# Fitting an antibody to a helix and loop on a RelE/ParE toxin

How does an antibody cover a surface where greasy side chains sit right beside polar groups? Burying leucine and proline is usually favorable, but hydroxyls and exposed backbone need new partners once they lose their water. This site, on a type II toxin-antitoxin system RelE/ParE family toxin from Lactobacillaceae, poses both problems where a helix runs out into a loop.

Target sequence: MIVQDIKKRRNAWRISKRAKNTELVSKLGLPQSEILKIVFDKLSWQDYSSGPEIDDHRPPRPGSIWKFGLIIGPYNCYLKFQDKPSGTVLWISIHPAERPMNLPYR

Starting antibody Fv: VH: EVQLVQSGAEVKKPGSSVKVSCKASGGTEEIFNVSWVRQAPGQGLEWMGGIIYLFGVKNYAQKFQGRVTITADESTSTAYMELSSLRSEDTAVYYCARQSPEGSDPTDDLGSWGQGTLVTVSS VL: NFMLTQPHSVSESPGKTVTISCTRSSGDIGAHPVYWYQQRPGSAPTTVIYRKDNRTSGVPDRFSGSIDSSSNSASLTISGLKTEDEADYYCQSREASNVYRVFGGGTKLTVL

Predicted starting complex, target first:
């Protein structure tokens, strides 16, 4: 399972420095590092939304795209990471969802 | 509308510890997200740390890491700040503060302040 | 890991305008929230400006906040100065990715 696999690689988790990814810091009062700890503790396969998908960048960057929906505090959050060939887990998005997410296993 | 009421002034010897309380009262009696700020005589404001109660997360300014402990007791709507290994330069007024209760993010301005607690460390 | 530098004191006559600066030592000040507090003697601080340029309830519109990216500073501007504006003023910010609050050194405003 992709969730168990990326959790074995916790030391390889990195988060994109996009401004959108600081929205939860503001709303929860938690440092980004604490939000990653919460994601590690709570994320499960049932939170799956979509993936593996090809990166939508042009040209596509290597690694599959995976999307999840997770409740963190009072917020329904959009989670998106790229599973890099190097073993890096790049969190592209961890922020409140703008629309309801489709969670096929919920 | 929320009032933060702090414990009374204290005189301490160097090397001891002090624990200051901050009780929320009035309209809303929740004391979940609290910051502690100190002000030495004639000096500026200095953030020491805070607690986000929902997650049990405590954040400390690096200067105070290892000497400060911030806790909260939901049942009494009371937050605590304990500073150990006191020195004379720790003489200050210690404030608890929080954001306004409604509509504000925990990281927004400190809109509600306690009255302050003078801690004097005599050398 | 940044500091906020304010002038130690400023003074101006009633009815005039004063500007209090708050300069960030590193990183773009505009990428981070900024707050301003007023503190009268013997009292706890009160917020006058939040999120760079928003007045809190009850603060007169003669108080305004702004950001200047070229000098990497925030400013509190008080027009139509009144003797009641005499106080200490502190700016405060944080990293957008963090929750660690940093205060400026404070500015004593004297209205003569």
């Amino acid at each position: 399972m992709i969730v168990q696999d990326i959790k074995k690689r916790r030391n390889a988790w990195r988060i994109s420095k996009r401004a959108k990814n600081t929205e939860l810091v503001s709303k929860l009062g938690l440092p980004q590092s604490e939000i990653l700890k919460i994601v590690f503790d709570k994320l499960s396969w049932q939170d799956y939304s979509s993936g593996p998908e090809i990166d939508d960048h042009r040209p596509p960057r290597p690694g599959s795209i995976w999307k999840f929906g997770l409740i963190i505090g009072p917020y329904n959050c959009y989670l998106k990471f790229q599973d890099k060939p190097s073993g890096t887990v790049l969190w592209i998005s961890i922020h409140p969802a703008e629309r309801p997410m489709n969670l096929p296993y919920r | 509308e929320v009032q933060l009421v702090q414990s009374g002034a204290e005189v301490k010897k160097p090397g001891s510890s002090v624990k200051v309380s901050c009780k929320a009262s009035g309209g809303t009696e929740e004391i979940f997200n609290v910051s502690w700020v100190r002000q030495a005589p004639g000096q500026g404001l200095e953030w020491m740390g805070g607690i986000i109660y929902l997650f049990g997360v405590k954040n400390y300014a690096q200067k105070f890491q290892g000497r400060v402990t911030i806790t909260a007791d939901e049942s009494t709507s009371t937050a605590y700040m304990e500073l150990s290994s006191l020195r004379s330069e720790d003489t200050a007024v210690y404030y608890c503060a929080r954001q306004s209760p409604e509509g504000s993010d925990p990281t927004d301005d400190l809109g509600s302040w306690g009255q302050g607690t003078l801690v004097t460390v005599s050398s | 890991n940044f500091m906020l530098t304010q002038p130690h004191s400023v003074s101006e006559s009633p009815g005039k305008t004063v500007t209090i600066s708050c300069t960030r030592s590193s990183g773009d000040i505009g990428a981070h929230p900024v707050y301003w507090y007023q503190q009268r003697p013997g009292s706890a601080p009160t917020t006058v400006i939040y999120r760079k340029d928003n007045r809190t309830s009850g603060v007169p519109d003669r108080f305004s906040g702004s950001i200047d990216s070229s000098s990497n500073s925030a400013s509190l501007t008080i027009s139509g100065l009144k003797t009641e504006d005499e106080a200490d003023y502190y700016c405060q910010s944080r990293e957008a990715s963090n929750v660690y609050r940093v205060f400026g050194g404070g500015t004593k405003l004297t209205v003569l």

All structures and binding changes here are computed predictions, not measurements. Antibody residues carry H: or L: for the heavy or light chain, and target residues have no prefix. Numbering is sequential along each chain. Each mutant is compared with the reference, the best design so far.

## CDR-H2 and the CDR3 loops

Together, H:F55->R and L:S97->Y make predicted affinity fall sharply. In the reference, H:F55 lies against L28, L30, I38 and G73, while L:S97 shares a backbone-to-backbone hydrogen bond with Q32. The mutant cannot be placed reliably on the target. A charge probably suits that nonpolar patch poorly, but either substitution could be responsible.

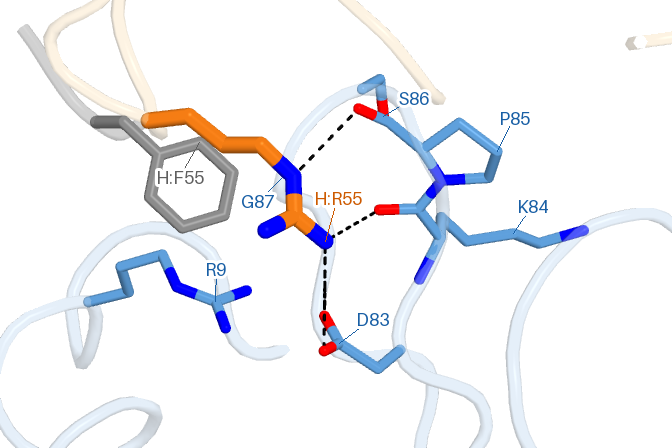
H:F55->R with the old binder overlaid on the new pose, showing the old side chain in gray, the new in orange and target residues R9 and D83 to G87 in blue. Here and below, any dashes link polar atoms that lie close in one sampled model; the text goes by what most predictions agree on, which may be fewer bonds.

H:D105->P is predicted to impair binding severely. The aspartate hydrogen-bonds to S26 and rests against S26 and K27, whereas the mutant has no dependable pose. Proline removes the carboxylate and constrains the backbone, and either effect might unsettle CDR-H3.

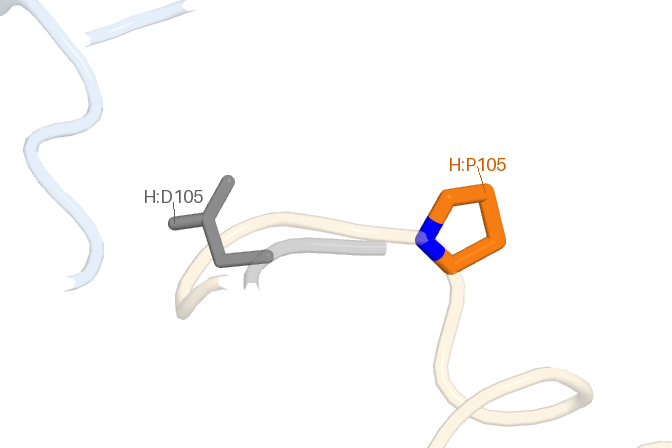
H:D105->P with the old binder overlaid on the new pose and no target residue near enough to draw.

L:A96->Q comes out behind in the prediction. This CDR-L3 alanine sits against T22, in a target helix. Glutamine may be too long or too polar there, though its placement is uncertain.

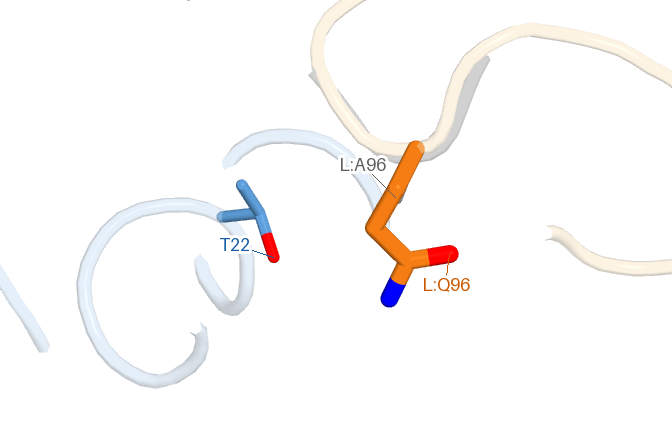
L:A96->Q beside target T22.

With H:V57->P and H:T107->Y, predicted affinity drops steeply. The valine covers L30 and E34, and the threonine hydrogen-bonds to both the side chain and backbone of S26. No trustworthy pose emerges to show whether proline distorts CDR-H2, tyrosine crowds S26, or both.

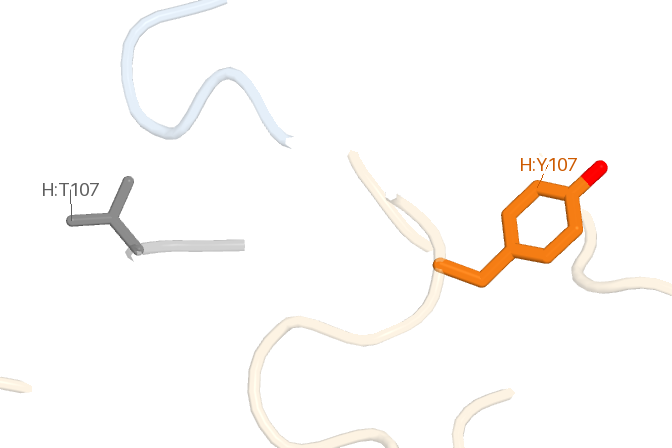
H:T107->Y with the old binder overlaid on the new pose and no target residue within drawing range.

L:S97->G lands far behind in the prediction. Serine bonds to Q32 through its backbone, which glycine could also do, yet the modelled complex becomes unreliable. Glycine's extra flexibility may loosen the loop.

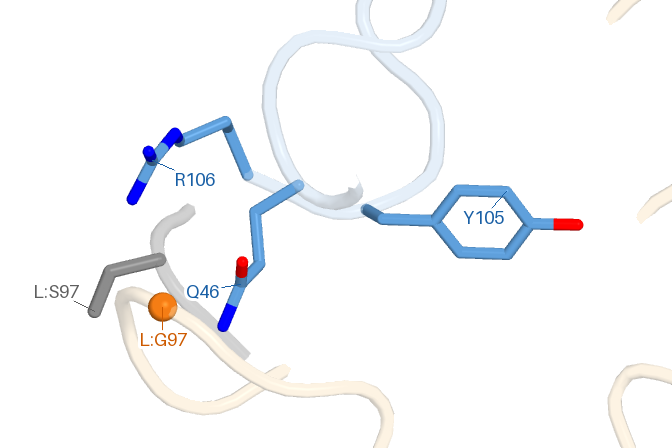
L:S97->G with target Q46, Y105 and R106, the old binder overlaid on the new pose.

## The heavy chain over the target's loops

Pairing H:L54->F with H:E102->S is predicted to improve binding. H:F54 only grazes G73, as the leucine does. H:E102 has no steady target contact, while its replacement brushes Y75. These faint contacts explain little, and neither substitution can take sole credit. Both enter the reference.

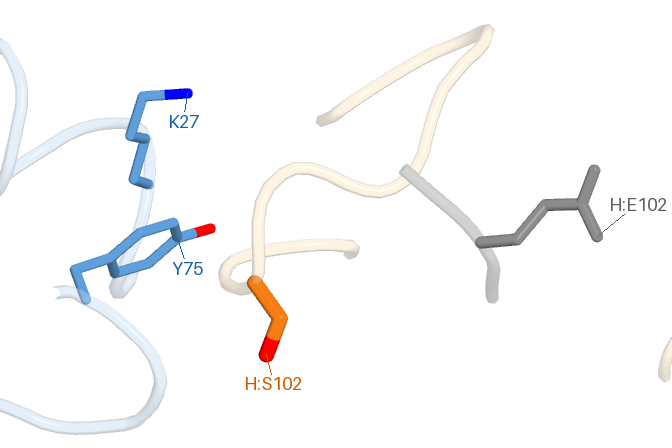
H:E102->S with target K27 and Y75, the old binder overlaid on the new pose.

Predicted affinity rises with H:I52->T. Isoleucine leans on G29 and L30; threonine keeps the L30 contact and hydrogen-bonds to the backbone of G29. Elsewhere, H:N33 and H:Q99 gain hydrogen bonds to the backbones of L28 and S26, respectively, and H:F54 settles onto G73. A smaller side chain bearing both a methyl and a hydroxyl seems to match this mixed surface. The substitution is carried forward.

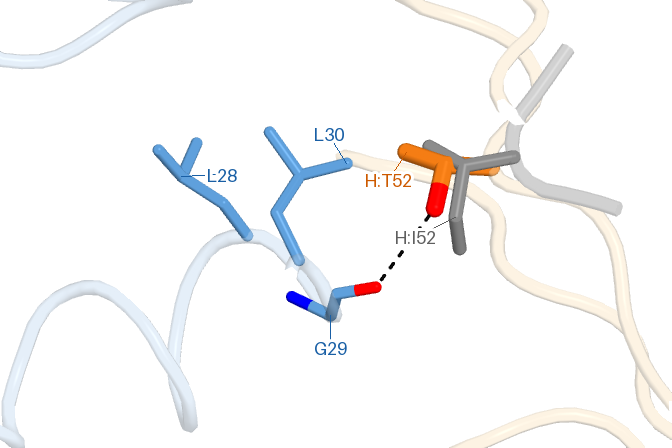
H:I52->T beside target L28, G29 and L30.

H:F55->L causes a large fall in predicted affinity. In the current reference, the ring spans L28, L30, I38, I72 and G73, but leucine only skims L30 and I38. H:D108 also loses its packing against S26, although the H:P101 backbone gains a hydrogen bond to Y75. Hydrophobicity alone appears insufficient without the ring's reach.

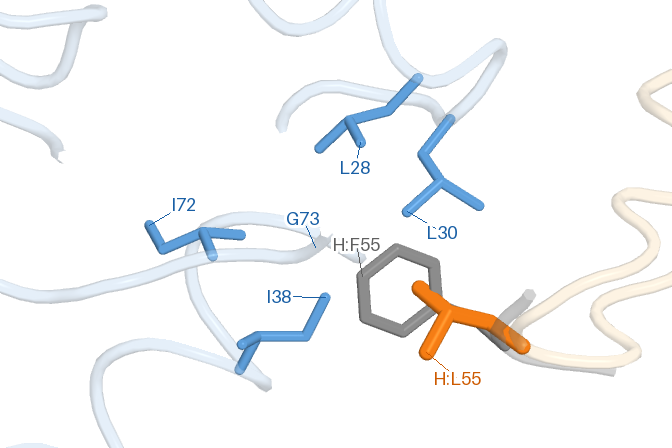
H:F55->L among target L28, L30, I38, I72 and G73.

## CDR-L3 and the flanks of CDR-H2

The mutant carrying H:N59->D and L:A96->M comes out far behind in the prediction. The original residues rest on P31 and T22, respectively, and their replacements cannot be positioned with confidence. Bulk near T22 would fit the earlier glutamine result, but a new charge beside P31 could also be costly.

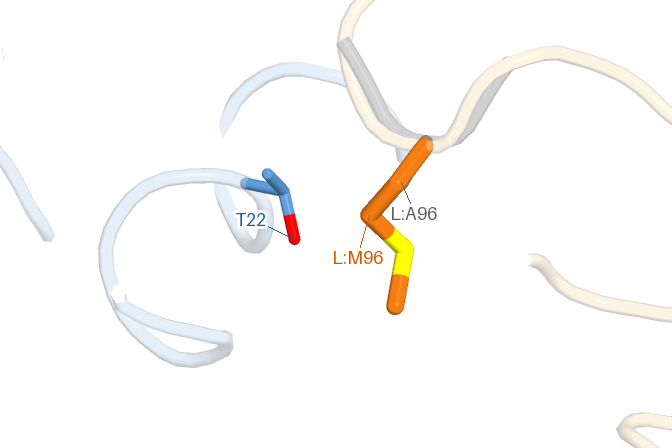
L:A96->M beside target T22.

L:S97->G, now made in the updated reference, is predicted to impair binding. This time the backbone hydrogen bond with Q32 is retained, while H:F54 loses its packing on G73. Serine may therefore matter for the shape of CDR-L3, beyond that bond.

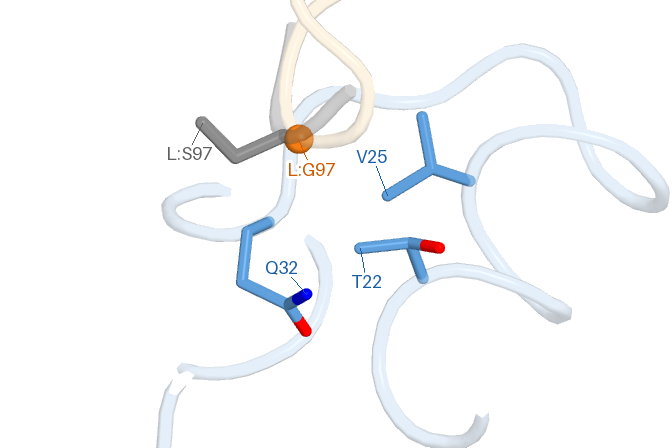
L:S97->G with target T22, V25 and Q32.

H:F54->I leaves predicted affinity essentially unchanged. Phenylalanine lies on G73, whereas isoleucine makes only glancing contact with P74. The ring's contact seems dispensable here, unlike that of its neighbor H:F55. The reference keeps H:F54.

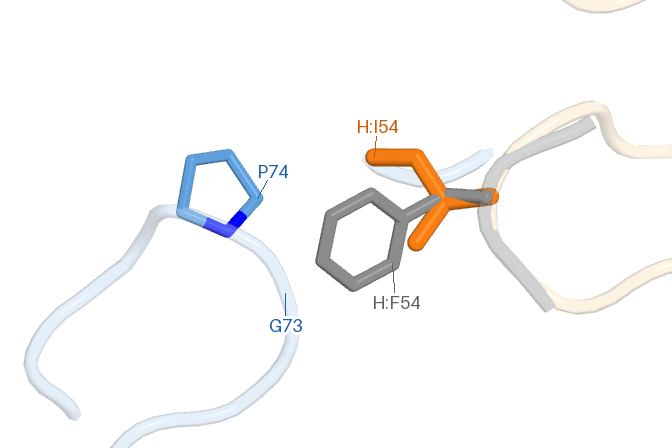
H:F54->I near target G73 and P74.

## CDR-H1 and the other loops around L28 to P31

Combining H:N33->L and H:T52->L is predicted to weaken binding greatly. Their hydrogen bonds to the backbones of L28 and G29 vanish and the antibody shifts, leaving H:L33 just reaching Y48 and H:L52 against W45 and Y105. Contacts from H:F54 to G73, H:F55 to L28 and H:Q99 to S26 also go. Leucine side chains cannot hydrogen-bond, which plausibly explains the shift, though the two effects cannot be separated.

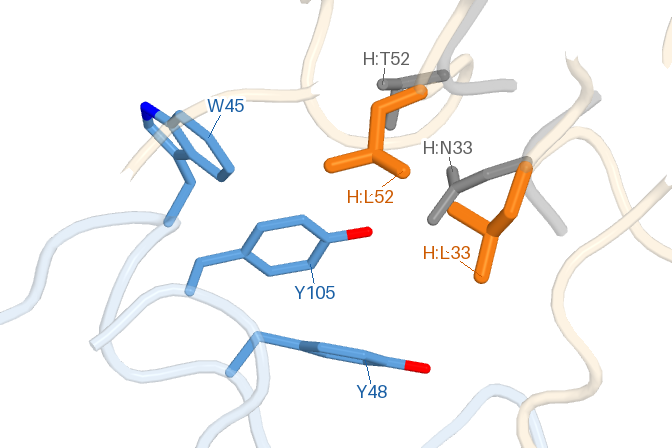
H:N33->L and H:T52->L with target W45, Y48 and Y105, the old binder overlaid on the new pose.

With L:A96->S and L:N98->K, predicted affinity falls a long way. Serine still meets T22, and lysine, like asparagine, only brushes V25 and P31. The contacts do not explain this result.

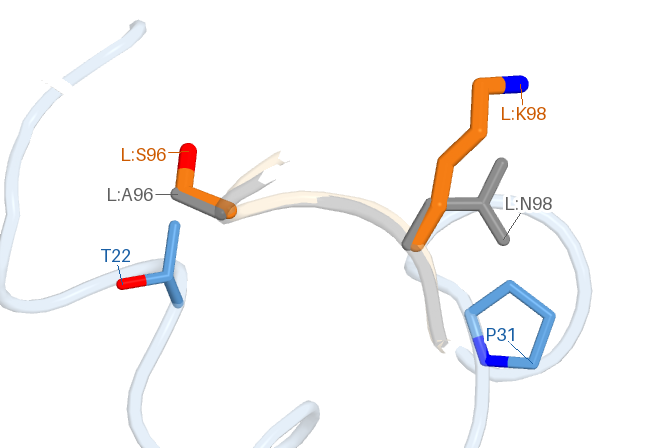
L:A96->S and L:N98->K with target T22 and P31.

H:I31->L plus H:T52->I finishes far behind in the prediction. H:I31 sits against P74, but leucine finds no steady contact. H:I52 touches G29 and L30 without threonine's hydrogen bond, and H:Q99 loses its bond to the S26 backbone. This mirrors the earlier gain from threonine, although the lost P74 contact may contribute too.

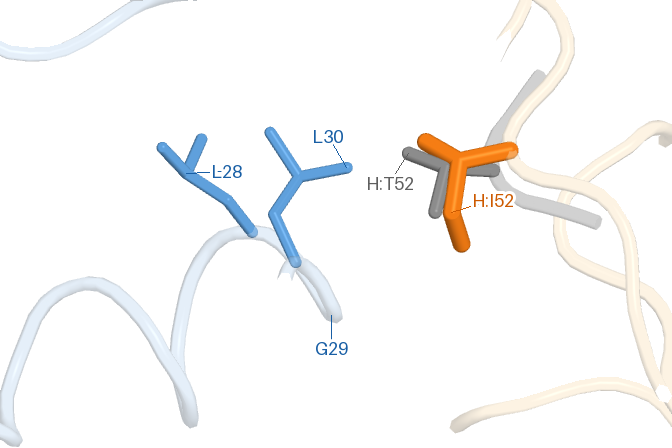
H:T52->I beside target L28, G29 and L30.

## The whole interface

The best design carries H:I52->T, H:L54->F and H:E102->S. It is predicted to bind far better than the start, with a confidently modelled interface.

Final antibody Fv: VH: EVQLVQSGAEVKKPGSSVKVSCKASGGTEEIFNVSWVRQAPGQGLEWMGGITYFFGVKNYAQKFQGRVTITADESTSTAYMELSSLRSEDTAVYYCARQSPSGSDPTDDLGSWGQGTLVTVSS VL: NFMLTQPHSVSESPGKTVTISCTRSSGDIGAHPVYWYQQRPGSAPTTVIYRKDNRTSGVPDRFSGSIDSSSNSASLTISGLKTEDEADYYCQSREASNVYRVFGGGTKLTVL

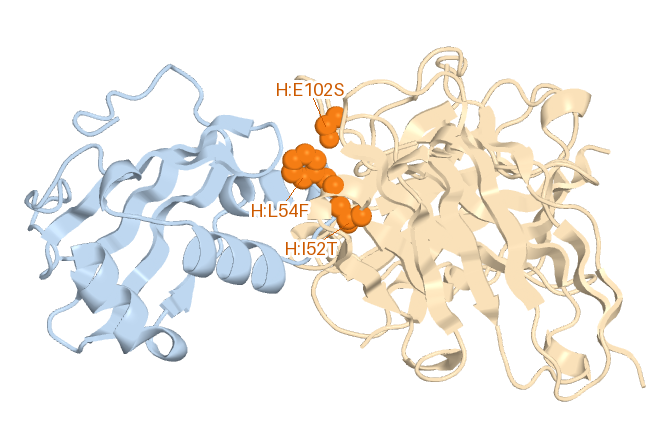
The final complex, with the target pale blue, the binder pale orange and side chains that differ from the start as orange spheres.

The predictions favor a broad aromatic side chain, H:F55, on the patch formed by L28, L30, I38 and I72. Smaller nonpolar residues surround it: H:V57 and L:V99 on L30, and H:I31 on P74. Neutral H:N59 covers P31, while H:F54 can give way to isoleucine.

Along S26 to G29, they favor hydrogen-bonding partners. Small, polar H:T52 has the clearest support, joined on the target backbone by H:N33 at L28, H:S102 at K27 and H:Q99 at S26. H:D108 and L:R94 also bond to S26. In CDR-L3, the preference is for compact L:A96 against T22 and for L:S97 opposite Q32.

Single substitutions argue against shrinking H:F55 to leucine, returning H:T52 to isoleucine, enlarging L:A96 to glutamine, or placing glycine at L:S97 or proline at H:D105. Paired substitutions suggest, less firmly, avoiding new charges near the nonpolar patch and P31.